User: What chemical problem does this site on the peptide methionine sulfoxide reductase MsrA from Bacillales pose for a 94-residue minibinder?

The target sequence is: MFQGYQTVEDMIKKYNPQAETVETATFGMGCFWGPEAMFGSMQGVLRTRVGFAGGTSPKPTYRHMGDHTETVEIDFDPTIISYEEILRKFWQNHYPNRGNYKGRQYISMLRYRSGQQKEAIKKVRKEMERNLGEAIETEIAEYENFTMADERHQKYYLKRYPNTLQQLQDLFPKPELLIDSTFAARLNGFVKGYGKLRLLKNEIALWNIDVEDREVLLNKLETIKW

The starting binder is: MTEKELEEAADIGAEAVQADTEESYNDVVQYLMDQPKTREALKEYKKLYKSGELEELLFKEVRERVKDDPNVTEKQIERFEEYMRDFFEEELGN

Predicted starting complex, target first:
Amino acid sequence: MFQGYQTVEDMIKKYNPQAETVETATFGMGCFWGPEAMFGSMQGVLRTRVGFAGGTSPKPTYRHMGDHTETVEIDFDPTIISYEEILRKFWQNHYPNRGNYKGRQYISMLRYRSGQQKEAIKKVRKEMERNLGEAIETEIAEYENFTMADERHQKYYLKRYPNTLQQLQDLFPKPELLIDSTFAARLNGFVKGYGKLRLLKNEIALWNIDVEDREVLLNKLETIKW
Amino acid sequence: MTEKELEEAADIGAEAVQADTEESYNDVVQYLMDQPKTREALKEYKKLYKSGELEELLFKEVRERVKDDPNVTEKQIERFEEYMRDFFEEELGN
Repeated sequence: MFQGYQTVEDMIKKYNPQAETVETATFGMGCFWGPEAMFGSMQGVLRTRVGFAGGTSPKPTYRHMGDHTETVEIDFDPTIISYEEILRKFWQNHYPNRGNYKGRQYISMLRYRSGQQKEAIKKVRKEMERNLGEAIETEIAEYENFTMADERHQKYYLKRYPNTLQQLQDLFPKPELLIDSTFAARLNGFVKGYGKLRLLKNEIALWNIDVEDREVLLNKLETIKW
Repeated sequence: MTEKELEEAADIGAEAVQADTEESYNDVVQYLMDQPKTREALKEYKKLYKSGELEELLFKEVRERVKDDPNVTEKQIERFEEYMRDFFEEELGN
């Protein structure tokens, strides 16, 4: 008799590094495609997702965004990368005092999720204003909600490699498994020019997952065709 | 704007011409809005727009990519180009 089966939760744990604490950062810095790739490449980032936040209209979509802003959320292990490091990357990688093309769609925005994040924002903003030589116009407010964008926007740059996506299906047979995977976040960054495959191999070798599952990921990384 | 950025924008633009929807045109806008990371890069994009070079480069490369597609009409190309001119004027024209 066959015994054993895998739940979605079991499949998530199989190929994704586990952390005892997870913190979430929510922000907008223009188009959400590039920032998802850049932050997805960083050690300590566990998951990335793109969507809409900061407005009041119901059920925003890419086509009908209302007063929402293109927003990235990242889940990260704060013992590996700090929220302050994320904030420095955020402000170092866009011009925050942009115009208002398409209303609020592309504004610079931070949504803090705790008092600690709020205080970190105050500290890093002051540092960045000193470096920039002008006031920073990033919209800062408390987190309220986030609406996920359609699947095609998740891991946008990786998804421009359909041959690669097909080769990943044996590891991530459902779209949500791929979208939420740390491996896909890293590959999305890599194809956009962030990070290096050698460094990613070294990182995977240390992931807190079963040794046999690390070897599957490492072999995939070595054999993937682009 | 780098050569790689132009090529990627044109690939997305050709897909947008073929799809012939505002959502697909907005993907080109998305890509272009993602590229300038500094005040200086934005000024460079504005210079290319004001010289007419940005439009010329993008539209030439998109037209080259779709020239042999029997399902693409001149009207589809013109709708894409009109949408993009409105974006360039609104974002880069000051």

Advisor: The site mixes exposed aromatic rings with arginines and lysines, across both loops and helices. A binder has to cover the rings while accommodating the charged and polar groups among them. All structures here are computed rather than measured, as is every verdict on whether a change strengthens, weakens or maintains binding.

User: What happens in a step that takes binder Asp11 to Tyr, Asp27 to Ser and Phe87 to Met?

Advisor: It is predicted to bind far worse than the start, with no reliable placement on the target. Originally, Asp27 in helix 2 lies against target Trp33, hydrogen-bonds to target Tyr62 and pairs with target Arg152. Serine is shorter and uncharged, so it probably cannot do all three. But Phe87 also gives up its ring beside target Tyr101, and Asp11 only grazes target Arg160, so the cause stays unassigned.

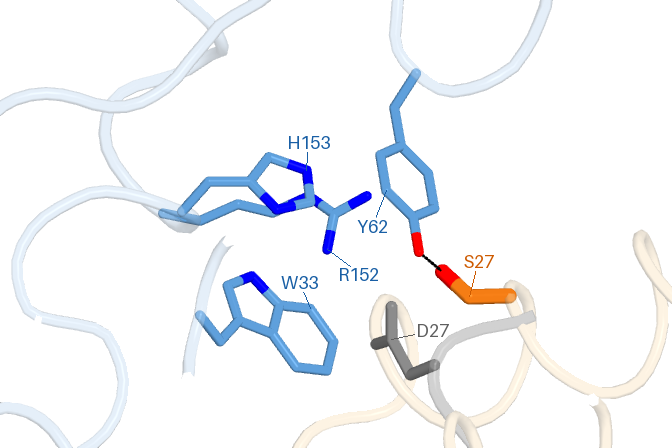
Binder Asp27 to Ser near target Trp33, Tyr62 and Arg152, with the old side chain gray, the new one orange and target residues blue. Each close-up shows one of several predicted models, with close polar atoms joined by dashes; only those that persist from model to model count as bonds in the text.

User: And binder Glu23 to Lys, Gln35 to Arg and Pro36 to Gln?

Advisor: This is far inferior by the score, and its pose is uncertain. Glu23, in helix 2, rests on target Tyr62 and forms a salt bridge with target Arg152, which a lysine would be expected to repel. The other two positions have only marginal contacts, though they may contribute.

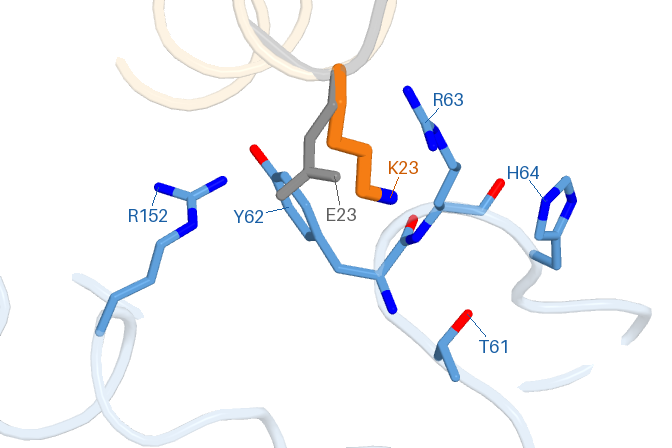
Binder Glu23 to Lys, laid onto the earlier pose, with target Tyr62, Arg63 and Arg152.

User: What about binder Glu23 to Ile, Pro36 to Asp and Glu90 to Phe?

Advisor: Predicted binding is much worse, again without a dependable pose. Isoleucine cannot make the salt bridge to target Arg152. However, the loop also loses its rigid proline, and Glu90 in helix 5 becomes bulkier beside target Tyr101, so the effects are entangled.

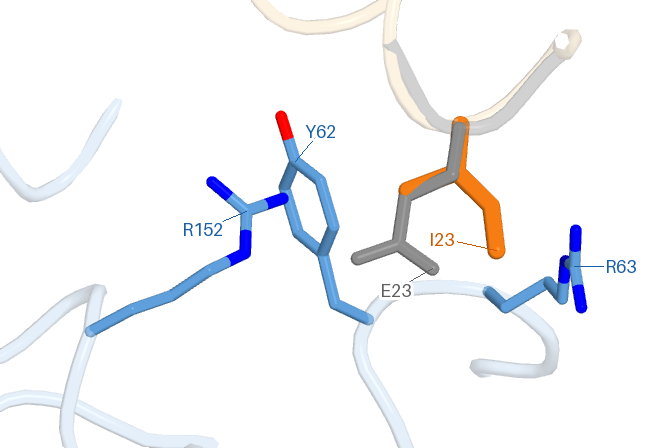
Binder Glu23 to Ile, laid onto the earlier pose, with target Tyr62, Arg63 and Arg152.

User: What does binder Glu23 to Leu do alone?

Advisor: It is far inferior to the start by the score, and no convincing complex forms. Leucine could in principle cover target Tyr62, but offers no charge to target Arg152. This isolated replacement suggests that the carboxylate matters, which fits the lysine and isoleucine results too.

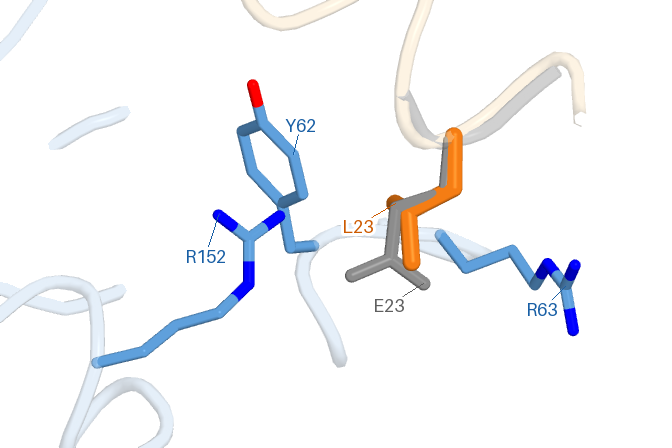
Binder Glu23 to Leu, laid onto the earlier pose, with target Tyr62, Arg63 and Arg152.

User: How do binder Glu15 to Asp, Met33 to Phe and Gln35 to Leu fare?

Advisor: The combination is predicted to bind better and becomes the best design so far. In helix 2, Met33 touched target Tyr106, while Phe33 reaches target Gly30, Arg98 and Tyr101 as well, keeping the backbone hydrogen bond to Arg98. Asp15 retains the salt bridge to target Arg160, and Leu35, like the glutamine before it, makes little contact.

Elsewhere, binder Leu42 and Glu91 engage target Arg98, while binder Asp34 loses two hydrogen bonds. The broad ring plausibly fills its space better, but no replacement is tested alone.

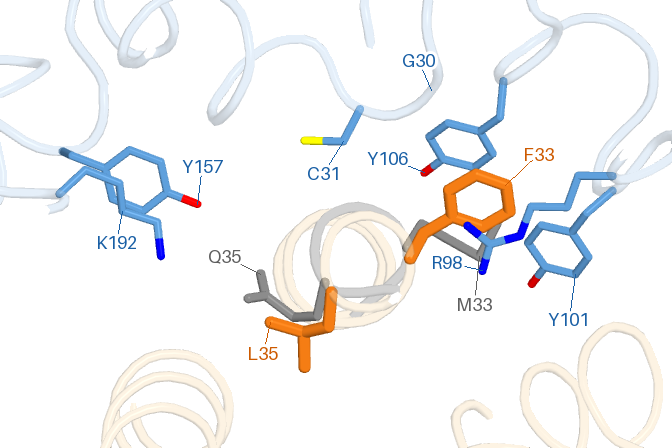
Binder Met33 to Phe and Gln35 to Leu, with target Gly30, Arg98, Tyr101, Tyr106 and Tyr157.

User: From there, what about binder Gln30 to Gly, Lys37 to Gln and Glu89 to Lys?

Advisor: By the score this is superior, so all three carry forward into the best design so far. Gln30 lay against target Cys31, Trp33, Tyr62 and Tyr106 and hydrogen-bonded to target Glu70 and Tyr106. Glycine leaves just a backbone hydrogen bond to Tyr106.

In the binder's loop, Gln37 keeps the lysine's backbone pairing with target Tyr95 and contact with target Asn93, adding a hydrogen bond to the Asn93 backbone and contact with target His94. Position 89 stays off the interface, and binder Asp34 gains a hydrogen bond to the target Cys31 backbone. Relief of crowding or a better anchored loop could each explain the gain.

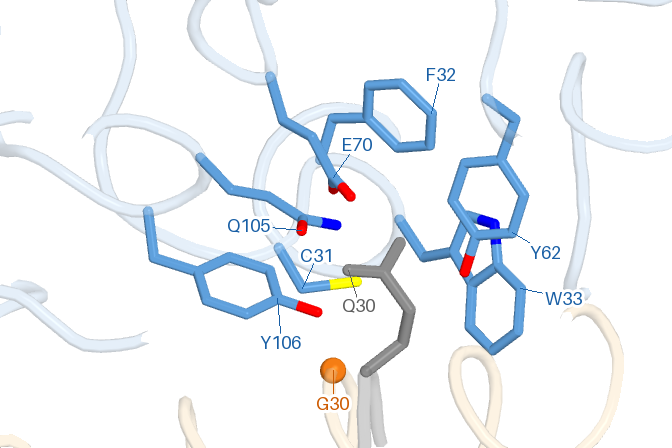
Binder Gln30 to Gly, with target Cys31, Trp33, Tyr62, Glu70 and Tyr106.

User: And binder Ile12 to Leu, Asp34 to Glu and Phe87 to Tyr?

Advisor: These look conservative, yet predicted binding is far worse and the pose unreliable. Asp34 in helix 2 fits against target Gly30 and Cys31, where an extra methylene might displace its hydrogen bond. Tyr87 adds a hydroxyl to the ring that met target Tyr101, and Ile12 had only glancing contacts. Any of them could be responsible.

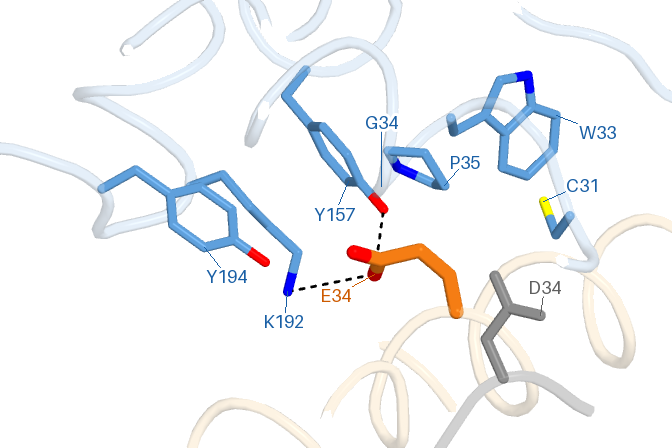
Binder Asp34 to Glu, with target Cys31, Trp33, Gly34 and Tyr157.

User: What comes of binder Glu8 to Met?

Advisor: This is predicted to bind better, and Met8 joins the best design so far. Glu8, in helix 1, touched target Tyr157 and paired with target Lys192. Methionine gives up that salt bridge but lies along both Tyr157 and target Arg160. An exposed ion pair competes with water, so covering a ring and an arginine with a flexible nonpolar chain is probably worth more here.

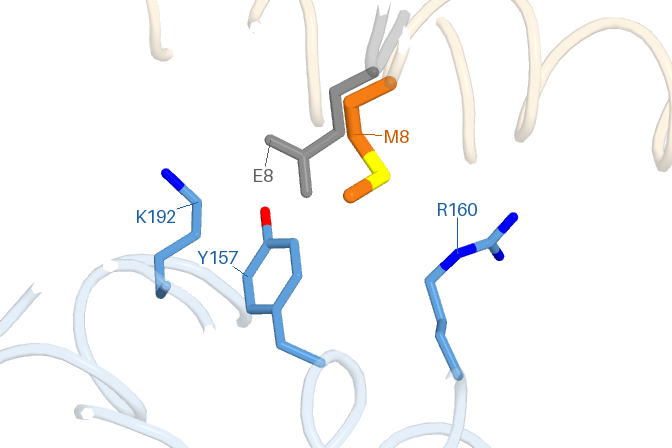
Binder Glu8 to Met, with target Tyr157, Arg160 and Lys192.

User: How about binder Asp27 to Glu, Thr38 to Ser and Arg39 to Gln?

Advisor: The result is far inferior by the score. Glu27 still meets target Trp33 and Arg152, but touches target Tyr62 without the hydrogen bond. Gln39, in helix 3, stays against target Tyr95 but lacks the arginine's salt bridge to target Glu134. Position 38 only skims Tyr95 either way. The binder's loop also loses backbone hydrogen bonds to target Tyr95 and Arg98, so several polar losses may add up.

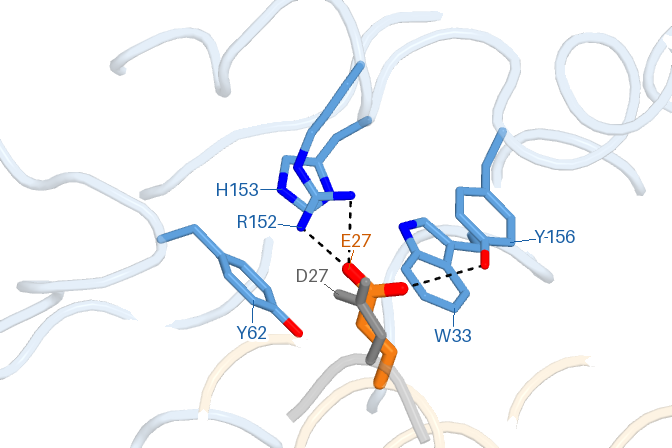
Binder Asp27 to Glu, with target Trp33, Tyr62 and Arg152.

User: What about binder Phe87 to Leu by itself?

Advisor: It is predicted to bind much worse, with no trustworthy pose. Phe87 in helix 5 lies against target Tyr101, and leucine keeps the nonpolar character without the flat ring. With methionine and tyrosine also appearing in poorer variants, phenylalanine's particular shape may matter, either for that contact or for the binder's own fold.

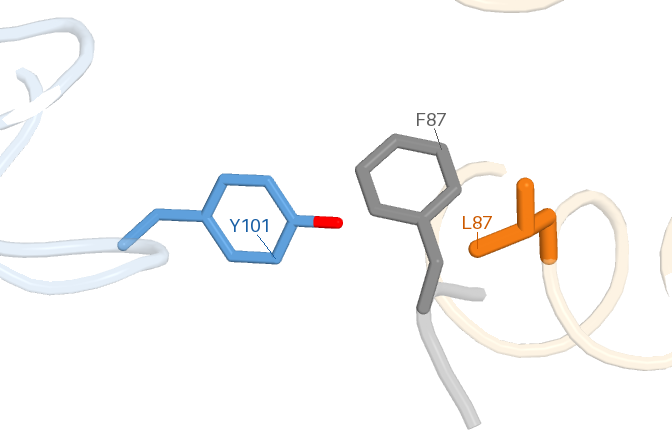
Binder Phe87 to Leu, with target Tyr101.

User: And binder Gly30 to Glu, Tyr83 to Trp and Glu91 to Asp?

Advisor: By the score, this is far inferior to the best design so far. Glu30 fills the space by target Cys31, Trp33 and Tyr62 and hydrogen-bonds to target Tyr62 and Tyr106, but brings its negative charge close to target Glu70. Trp83 loses the hydrogen bond to target Lys102, and the shorter Asp91 loses the salt bridge to target Arg98. The pose shifts, and the new contacts apparently fail to offset the repulsion and lost partners.

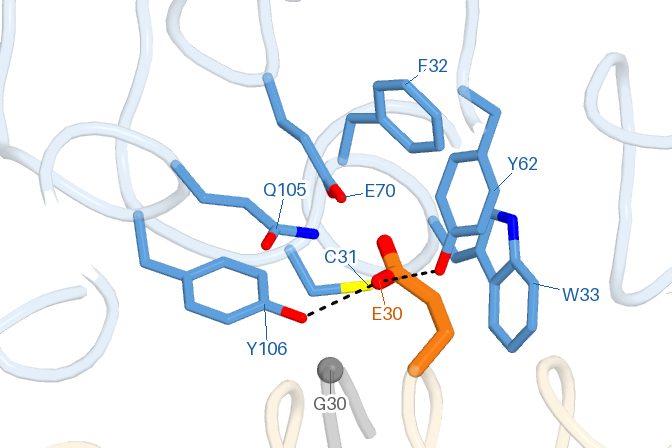
Binder Gly30 to Glu, with target Cys31, Trp33, Tyr62, Glu70 and Tyr106.

User: What does binder Leu42 to Met do?

Advisor: Predicted binding becomes far worse. Leu42 in helix 3 nestles against target Tyr95 and Arg98, whereas methionine holds no lasting contact. Binder Phe33 and Pro36 also lose their backbone hydrogen bonds to Arg98. The branched leucine seems to support this whole patch in a way the more flexible chain does not.

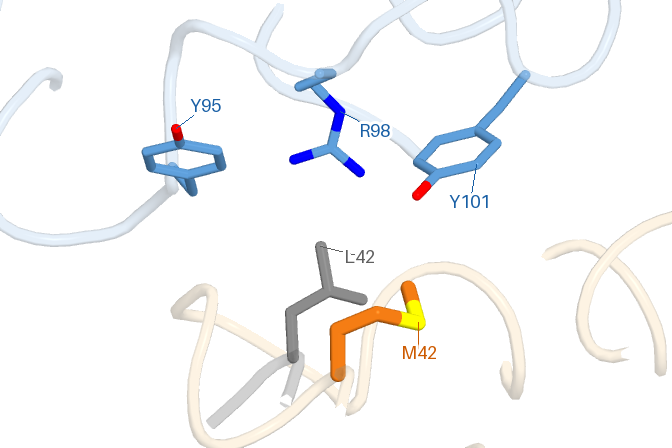
Binder Leu42 to Met, with target Tyr95, Arg98 and Tyr101.

User: What about binder Asp11 to Tyr, Asp27 to Lys and Glu91 to Tyr?

Advisor: That set is far inferior by the score. Lys27 loses the aspartate's contacts with target Trp33, Tyr62 and Arg152 and sits near the similarly charged target Arg160. Tyr91 trades the salt bridge with target Arg98 for contact with target Gly99 and Tyr101, while Tyr11 finds no steady partner. Binder Asp34 now pairs with Arg98, but binder Asp15 lets go of Arg160. The charge reversal is a plausible cause, though not an isolated one.

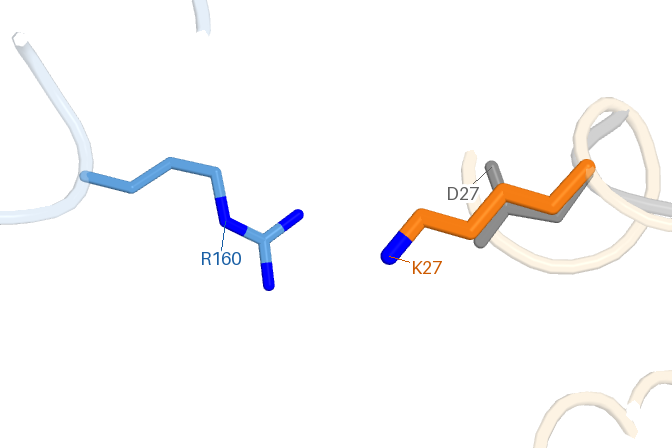
Binder Asp27 to Lys, with the old binder laid onto the new pose, near target Arg160.

User: And binder Gly30 to Ala, Phe33 to Met and Glu91 to Met?

Advisor: The variant is predicted to bind far worse. Ala30 gains contact with target Trp33, but Met33 keeps only target Tyr106, losing target Gly30 and Arg98. Met91 cannot form the salt bridge to Arg98 either. Binder Asp34 regains its earlier hydrogen bonds, while binder Asp27 loses its bond to target Tyr62. The weakened hold on Arg98 may matter, but the three replacements cannot be separated.

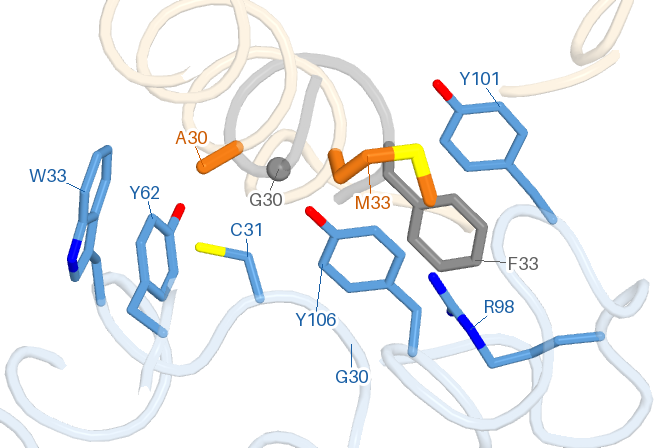
Binder Phe33 to Met and Gly30 to Ala, with target Gly30, Trp33, Arg98 and Tyr106.

User: How do binder Glu23 to Gln, Tyr31 to His and Leu42 to Ser fare?

Advisor: They are far inferior by the score, and the pose is unresolved. Glu23 touched target Tyr62 and Arg63 and paired with target Arg152, and glutamine keeps its shape without its charge. His31 offers target Tyr157 a smaller ring, and Ser42 removes the nonpolar bulk beside target Tyr95 and Arg98. The changes at 23 and 42 echo the earlier single replacements, although their shares here are unknown.

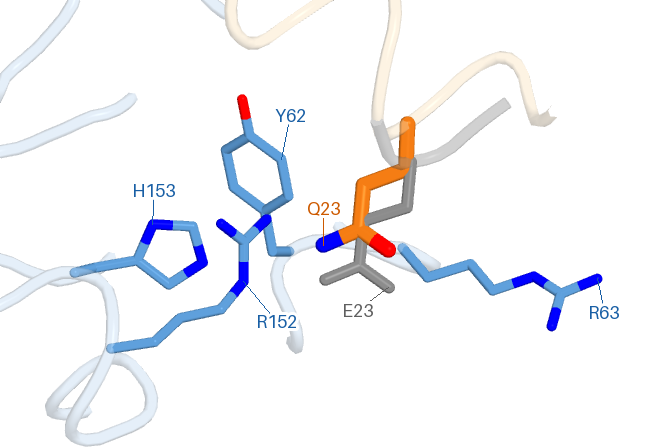
Binder Glu23 to Gln, with target Tyr62, Arg63 and Arg152.

User: Which design is best overall, and what does this target want?

Advisor: The best carries Met8, Asp15, Gly30, Phe33, Leu35, Gln37 and Lys89. It is predicted to bind far better than the start, with a confidently modelled interface.

Its sequence is: MTEKELEMAADIGADAVQADTEESYNDVVGYLFDLPQTREALKEYKKLYKSGELEELLFKEVRERVKDDPNVTEKQIERFEEYMRDFFKEELGN

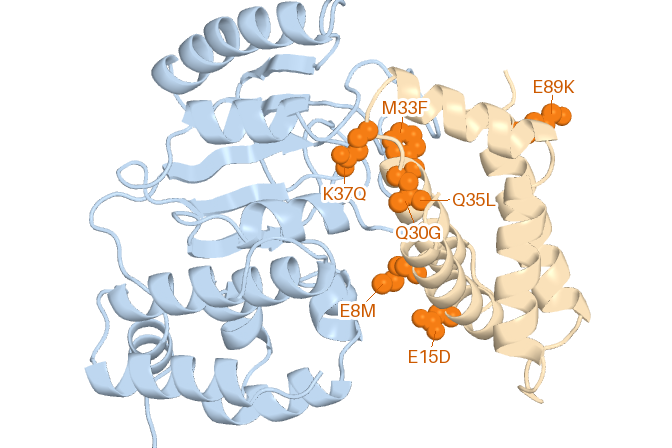
The whole final complex, with the target pale blue, the binder pale orange and side chains that differ from the start as orange spheres.

The predictions favor acidic binder residues facing the target's arginines: Glu23 and Asp27 at Arg152, Asp15 at Arg160 and Glu91 at Arg98. They also favor well-fitted nonpolar side chains on the binder: Met8 over target Tyr157, Phe33 by target Arg98 and Tyr106, Leu42 against target Tyr95 and Arg98, and Phe87 on target Tyr101. Binder Asp34 and Gln37 bond to the target's backbone, while binder Arg39 and Tyr83 meet target Glu134 and Lys102.

The evidence is firmest for binder positions 8, 23, 42 and 87, each tested alone, and preferences such as glycine at 30 rest on combined replacements. The predictions argue against removing the charge at 23, placing like charges together from 27 or 30, and assuming that one nonpolar side chain can stand in for another at 42 or 87.